The target is a DUF1064 domain-containing protein from Burkholderiaceae.

Target sequence: ERDRWIELSRQLAAGEISDLERQVVFVLAESVVIDGRKKPALRYIADFVYERDGNTVIEDVKGMVTREYRIKRHLMAVRGLQIVEIK

Starting nanobody, numbered sequentially along the chain: QVQLQESGGGLVQAGGSLRLSCAVSGSFYNIRNMDWYRQAPGKQRELVASLKKKRGTSYADSVKGRFTITRDNAKNTVYLQMNSLKPEDTAVYYCHALTRDPYNPRVIYLYWGQGTQVTVSS

All structures and effects on binding here are computed rather than measured, and reflect a structure prediction model's assessment of the interface.

## Variant 1: I108V

I108V, in the binder's CDR3, ranks lower than the starting design. Ile108 makes backbone hydrogen bonds with target Val25 and Val27, and its side chain rests against Val24 and Phe26 on the same strand. Valine keeps the backbone pairing and the Phe26 contact but no longer reaches Val24. Being a carbon shorter, it probably covers this hydrophobic surface less fully.

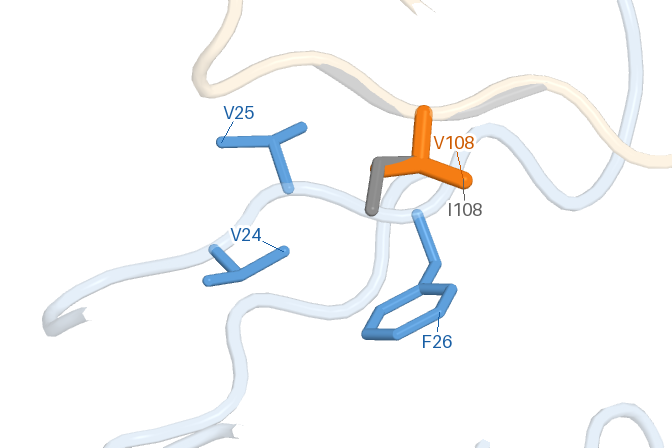
I108V beside target Val24, Val25 and Phe26, with the old side chain gray, the new one orange and target residues blue. Here and below, any dashes link polar atoms that lie close in one sampled model; the discussion ignores those that don't recur across predictions.

## Variant 2: L98M

L98M, early in CDR3, is predicted to be advantageous. Leucine only grazes target Leu81, whereas methionine settles against it. The longer, more flexible side chain may close a gap while keeping the contact nonpolar. The substitution is carried forward.

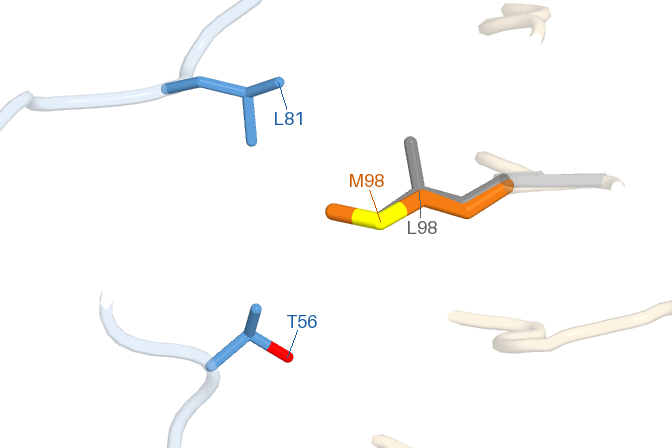
L98M with target Thr56 and Leu81.

## Variant 3: R32S and N33M

Together, the CDR1 substitutions R32S and N33M rank lower than the best design so far. Binder Arg32 forms salt bridges with target Glu21 and Glu51, while serine finds no lasting partner. At binder position 33, methionine replaces a hydrogen bond to target Thr56 with a glancing contact. Lost charge pairing is a plausible cause, though the effects of the two substitutions cannot be separated here.

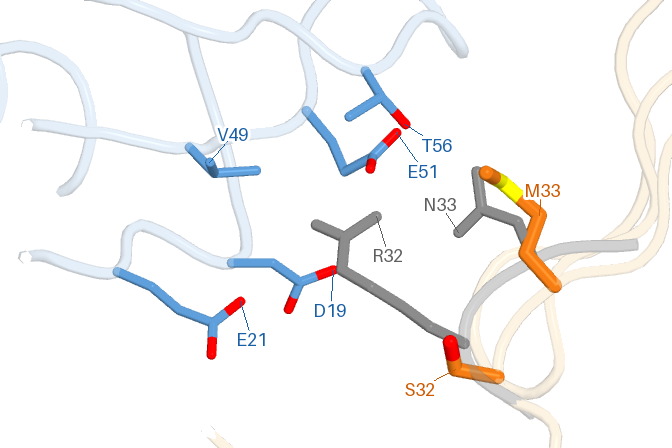
R32S and N33M with target Asp19, Glu21, Val49, Glu51 and Thr56.

## Variant 4: G56S

G56S, in CDR2, leaves the ranking about the same and is not kept. Neither residue engages the target consistently. Elsewhere, binder Arg106 gains a hydrogen bond to the backbone of target Gln23, and binder Arg55 loses its bond to target Ser18, with no evident net effect.

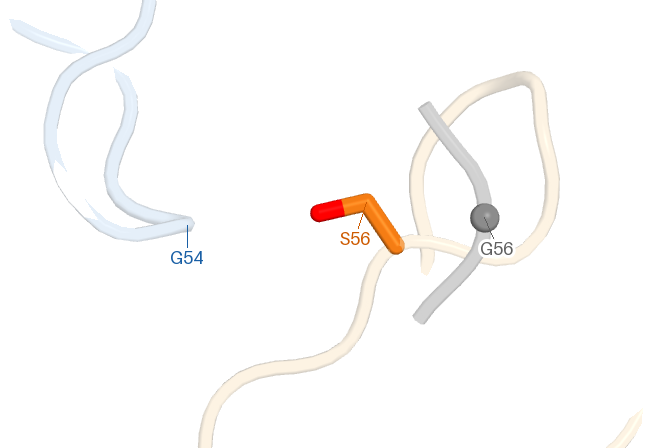
G56S near target Gly54.

## Variant 5: L110I

With L110I in CDR3, the design ranks higher. Both isomers sit against target Phe26, Arg79 and Leu81, where a strand meets a helix and the loop that follows it. The contacts alone do not explain the gain. Isoleucine branches closer to the backbone, which may fit this patch better or favor an extended CDR3 conformation. L110I joins L98M in the best design so far.

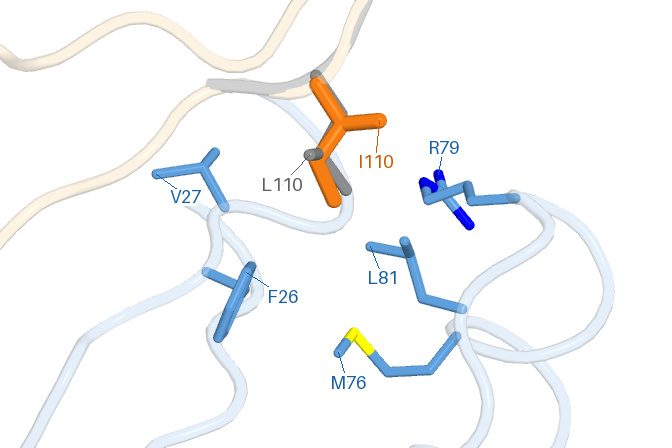
L110I among target Phe26, Val27, Met76, Arg79 and Leu81.

## Variant 6: V107Y and I110E

Combining V107Y and I110E in CDR3 is predicted to be severely damaging. Tyrosine preserves the contact with target Val25 and adds a hydrogen bond to target Arg43. Glutamate forms a salt bridge with target Arg79 but gives up Phe26 and Leu81. The binder also loses polar links to target Glu21, Thr56 and the Arg79 backbone.

Putting a carboxylate on a largely hydrophobic patch probably costs more than the salt bridge returns, although a contribution from V107Y cannot be excluded.

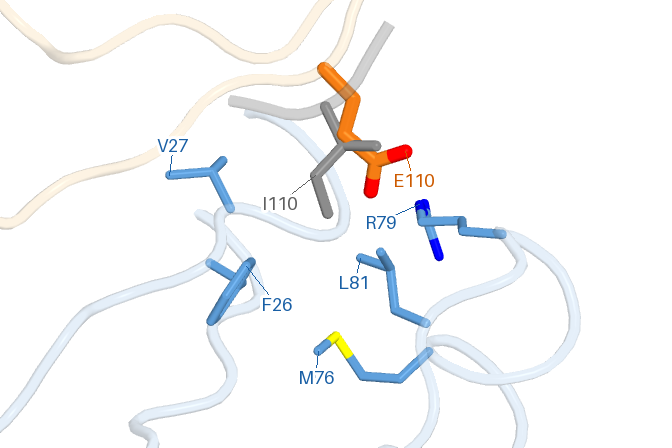
I110E with target Phe26, Val27, Met76, Arg79 and Leu81.

## Variant 7: I108P

I108P, in CDR3, ranks far lower. The model cannot place this variant reliably on the target, so its contacts are unknown. Binder Ile108 pairs through its backbone with target Val25 and Val27. Proline has no amide hydrogen to donate and restricts backbone geometry, so it likely disrupts that pairing.

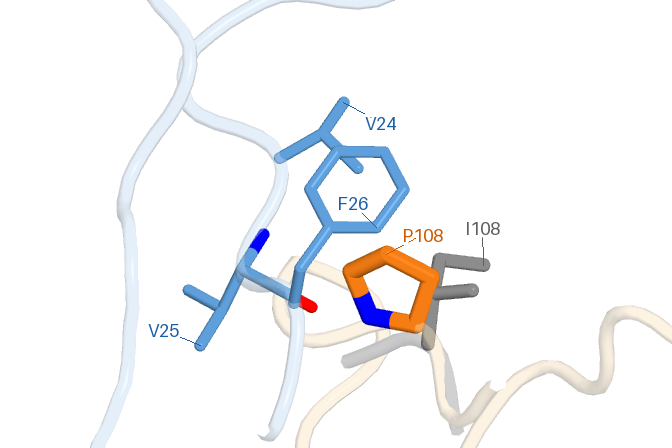
I108P laid onto the earlier design's pose, beside target Val24, Val25 and Phe26.

## Variant 8: R55E and Y109S

R55E in CDR2 and Y109S in CDR3 are predicted to be tolerated together, with no gain. Like arginine, glutamate hydrogen-bonds to target Ser18, and it also lies against target Glu51. Serine retains little of the tyrosine's contact with target Val27. Meanwhile, binder Arg32 gains a salt bridge with target Asp19, and binder Ile108 reaches target Val24. Neither replaced side chain seems essential, though gains could be masking losses. The pair is not kept.

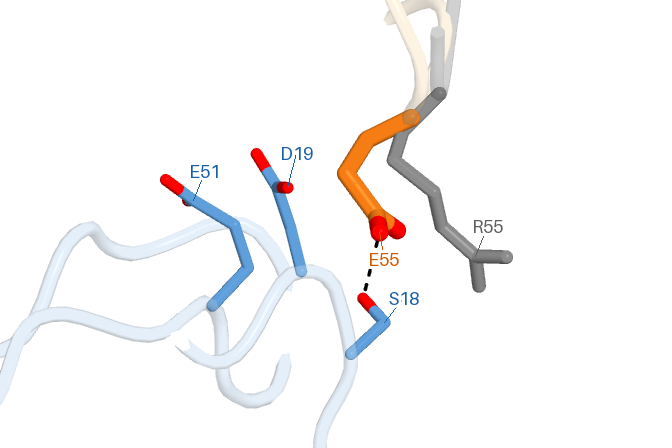
R55E with target Ser18, Asp19 and Glu51.

## Variant 9: M34V

The ranking is essentially unchanged by M34V in CDR1, and methionine stays. Neither side chain has a persistent target contact, as expected of a position that usually faces the nanobody core. The hydrogen bond from binder Asn33 to target Thr56 disappears while binder Ile108 picks up target Val24.

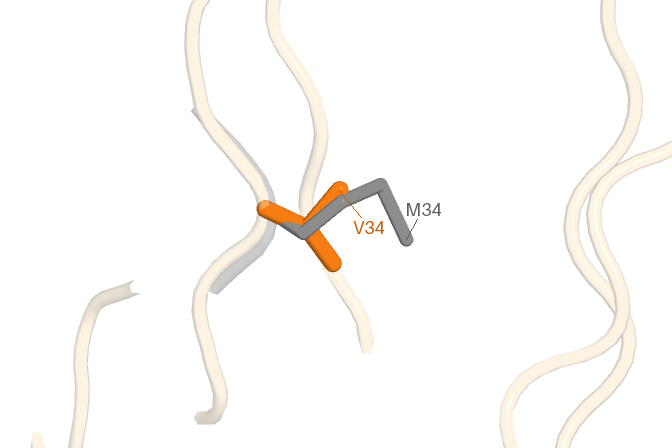
M34V, with no target residue near enough to be drawn.

## Variant 10: I110Y

I110Y, in CDR3, is predicted to be highly damaging. Isoleucine fits against target Phe26, Arg79 and Leu81, but the tyrosine variant yields no trustworthy binding arrangement. Its large ring and polar hydroxyl may be more than this site can accommodate.

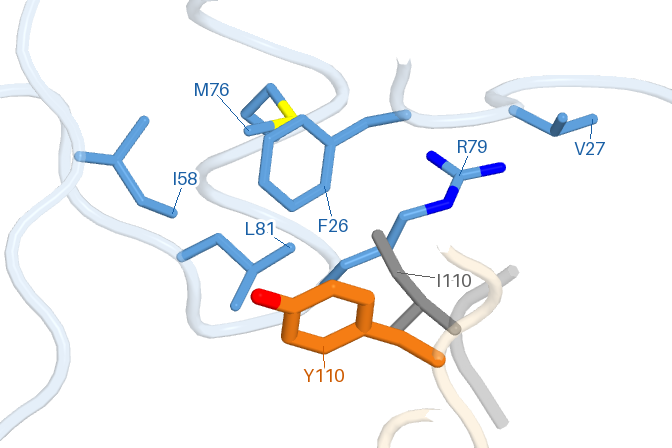
I110Y with target Phe26, Val27, Ile58, Met76, Arg79 and Leu81.

## Variant 11: S58L and R106K

S58L in CDR2 with R106K in CDR3 ranks level with the best design so far, and neither is adopted. Leucine still touches target Gly54 but cannot make serine's hydrogen bond to its backbone. Binder Trp112 also loses a hydrogen bond to the backbone of target Arg79. Lysine keeps the main-chain pairing with target Val25, which suggests that binder position 106 contributes mostly through its backbone.

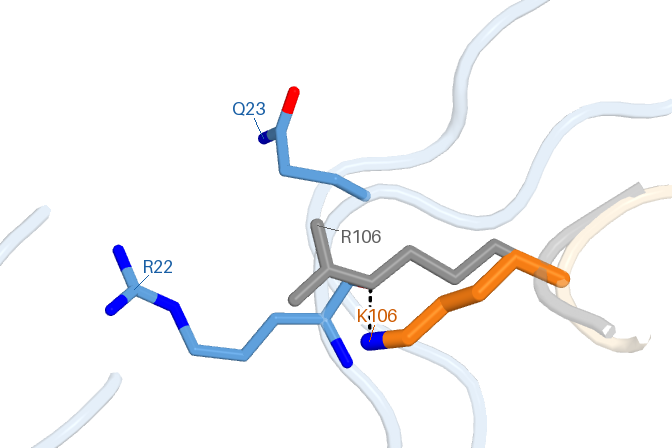
R106K beside target Arg22 and Gln23.

## Variant 12: R32Y and R55G

The variant carrying R32Y in CDR1 and R55G in CDR2 ranks lower. Tyrosine merely brushes target Glu21, Val49, Glu51 and Thr56, where arginine formed salt bridges with the glutamates. Glycine drops the contact with target Ser18. Binder Lys53 now pairs with target Glu21, and binder Lys52 replaces Asn33 as the partner of target Thr56, apparently without making up the difference. As in variant 3, losing Arg32 is a likely cause but is not isolated.

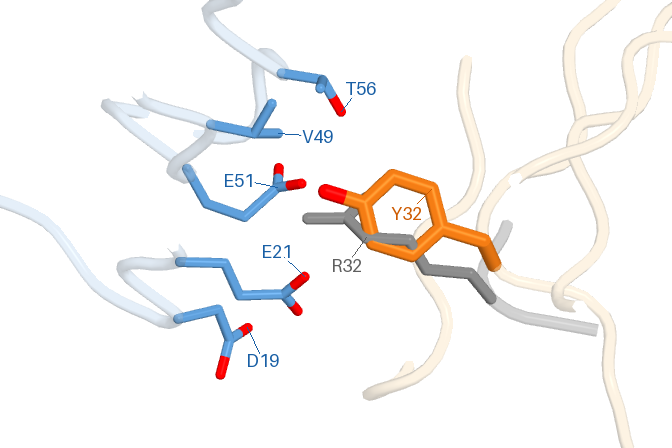
R32Y with target Asp19, Glu21, Val49, Glu51 and Thr56.

## Variant 13: N33R

On its own, N33R in CDR1 is predicted to be damaging. Arginine keeps the hydrogen bond to target Thr56 and adds a salt bridge with target Glu51, so the contacts do not account for the result. One possibility is crowding: binder Arg32 and Lys52 already pair with that glutamate, and another long cation may be hard to fit.

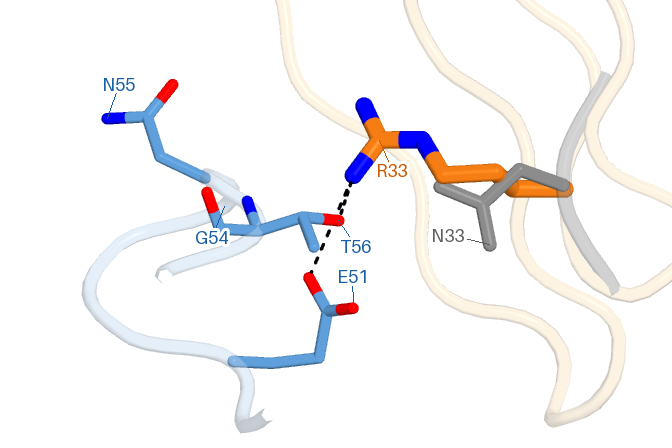
N33R with target Glu51, Gly54, Asn55 and Thr56.

## Variant 14: S58R and Y109M

Pairing S58R in CDR2 with Y109M in CDR3 lowers the ranking. Serine hydrogen-bonds to the backbone of target Gly54, whereas arginine engages the neighboring Asn55, and binder Asn33 loses its bond to target Thr56. Methionine maintains the contact with target Val27. A long, charged side chain may sit poorly against the target's Gly54 loop, but either substitution could be responsible.

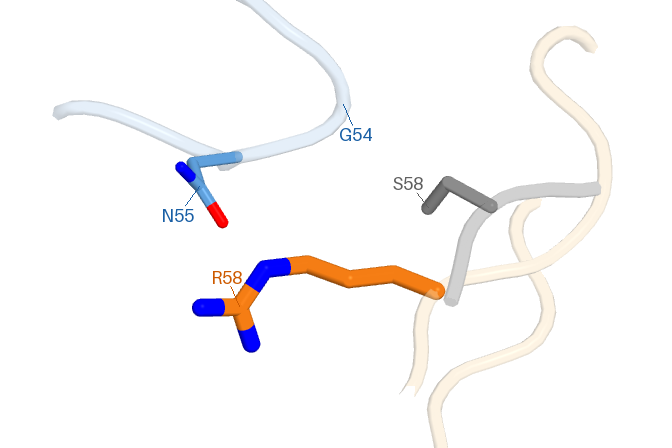
S58R beside target Gly54 and Asn55.

## Variant 15: Y109F and I110L

Y109F and I110L, adjacent in CDR3, rank lower in combination. Phenylalanine meets target Val27 as tyrosine does, and leucine retains target Phe26, Arg79 and Leu81. With the partners unchanged, the simplest reading is that returning to leucine undoes the gain of variant 5. The effect of removing the tyrosine hydroxyl remains unresolved.

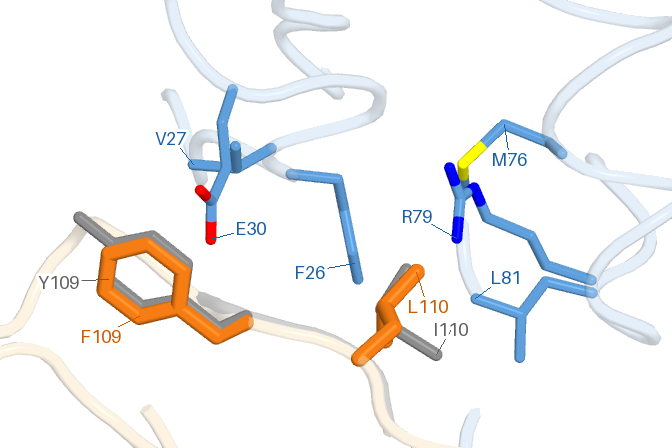
Y109F and I110L with target Phe26, Val27, Glu30, Met76, Arg79 and Leu81.

## Variant 16: R55G and Y103G

R55G in CDR2 together with Y103G in CDR3 ranks higher. Binder position 55 gives up its contact with target Ser18, and binder position 103 has no stable partner before or after. The new contacts appear elsewhere. Binder framework residue Tyr37 lies against target Gly80 and hydrogen-bonds to its backbone, and binder Met98 shifts from target Leu81 to Phe26. Binder Trp112 loses its hydrogen bond to the backbone of target Arg79.

The glycines may let the loops relax and the nanobody seat differently, but neither can be credited alone. Both enter the best design so far.

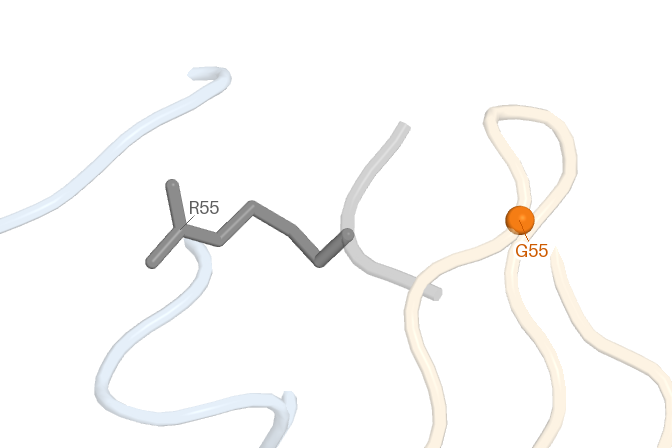
R55G with the old binder laid onto the new pose and no target residue close enough to draw.

## Variant 17: N33S

N33S, in CDR1, is predicted to be tolerated without benefit and is not kept. Serine loses the hydrogen bond to target Thr56, and binder Met98 moves from target Phe26 back to Leu81. That hydrogen bond therefore looks dispensable. Read alongside N33R, this suggests that avoiding bulk or charge matters more here than reaching Thr56.

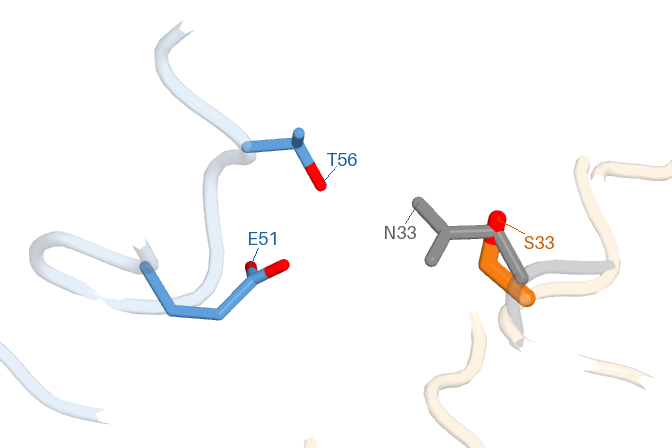
N33S near target Glu51 and Thr56.

## Variant 18: I108V

Made again, now on the best design so far, I108V ranks far lower. Valine preserves the backbone bonds to target Val25 and Val27 and the contact with Phe26, while binder Met98 gains target Leu81. Nothing in these contacts explains so large a drop. Isoleucine has no regular contact with target Val24 in this design, so losing Val24 cannot explain both I108V results. Less complete packing around target Phe26 could fit both.

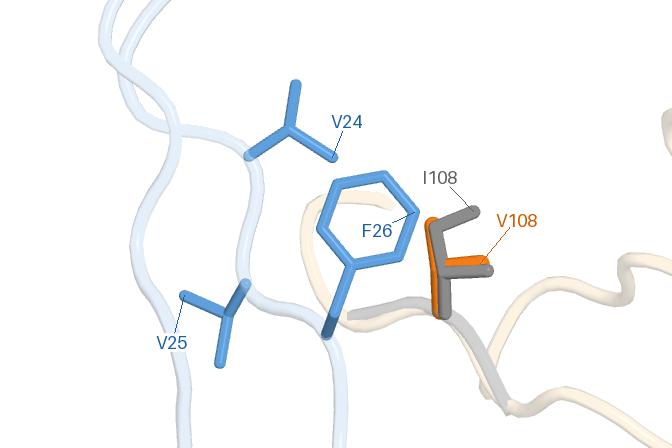
I108V with target Val24, Val25 and Phe26.

## Variant 19: R32T and R106F

R32T in CDR1 with R106F in CDR3 is predicted to be strongly damaging. Threonine forfeits the salt bridges to target Glu21 and Glu51 and a hydrogen bond to Thr56. Phenylalanine keeps the backbone pairing with target Val25, while binder Met98 loses target Phe26. Removing Arg32 is again the likelier cause, although tolerance of lysine at binder position 106 does not show that an aromatic ring is harmless there.

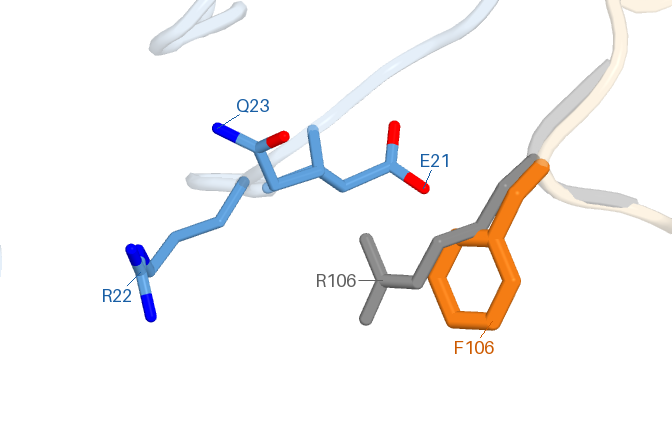
R106F beside target Glu21, Arg22 and Gln23.

## The final design

The best design overall is variant 16, which carries R55G, L98M, Y103G and L110I. It ranks far higher than the starting nanobody, and its interface is predicted with confidence.

Final sequence: QVQLQESGGGLVQAGGSLRLSCAVSGSFYNIRNMDWYRQAPGKQRELVASLKKKGGTSYADSVKGRFTITRDNAKNTVYLQMNSLKPEDTAVYYCHAMTRDPGNPRVIYIYWGQGTQVTVSS

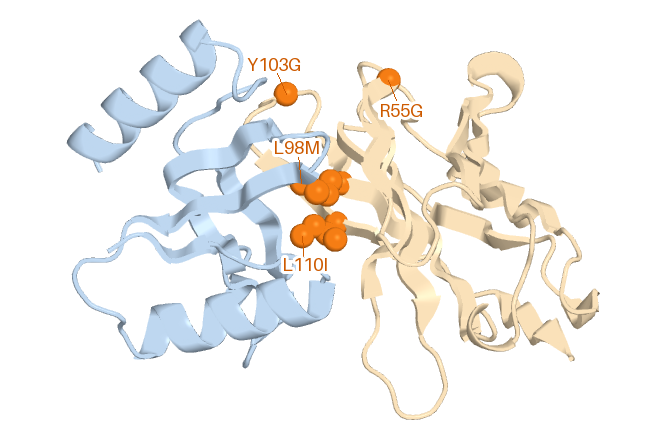
The whole final complex, with the target pale blue, the binder pale orange and the side chains that differ from the start shown as orange spheres.

## What the predictions favor

The predictions favor a CDR3 that runs along the target's Val24 to Val27 strand, with binder positions 106 and 108 pairing through their backbones. Isoleucine is the preferred side chain among those tried at both 108 and 110, covering target Phe26 and, from 110, Arg79 and Leu81. Methionine is favored over leucine at binder position 98 beside the same patch. Binder Val107 and Tyr109 add contacts along the strand, while framework Tyr37 and Trp112 meet the target around Arg79 and Gly80.

The target's acidic patch of Asp19, Glu21 and Glu51 is matched by binder Arg32, Lys52, Lys54 and Arg100. Of these, only Arg32 is varied. Every variant lacking it ranks lower, always with a second substitution present, so arginine is the best-supported choice. Binder positions 34, 55 and 56 appear more permissive, and the glycine pair at 55 and 103 is favored despite making no sustained target contact.

The predictions argue against valine or proline at binder position 108, tyrosine and probably glutamate at 110, and arginine at 33 and possibly 58. A new salt bridge does not by itself signal stronger predicted binding. The modelled interface rewards close aliphatic fit, intact strand pairing and preservation of the charge pairs already in place.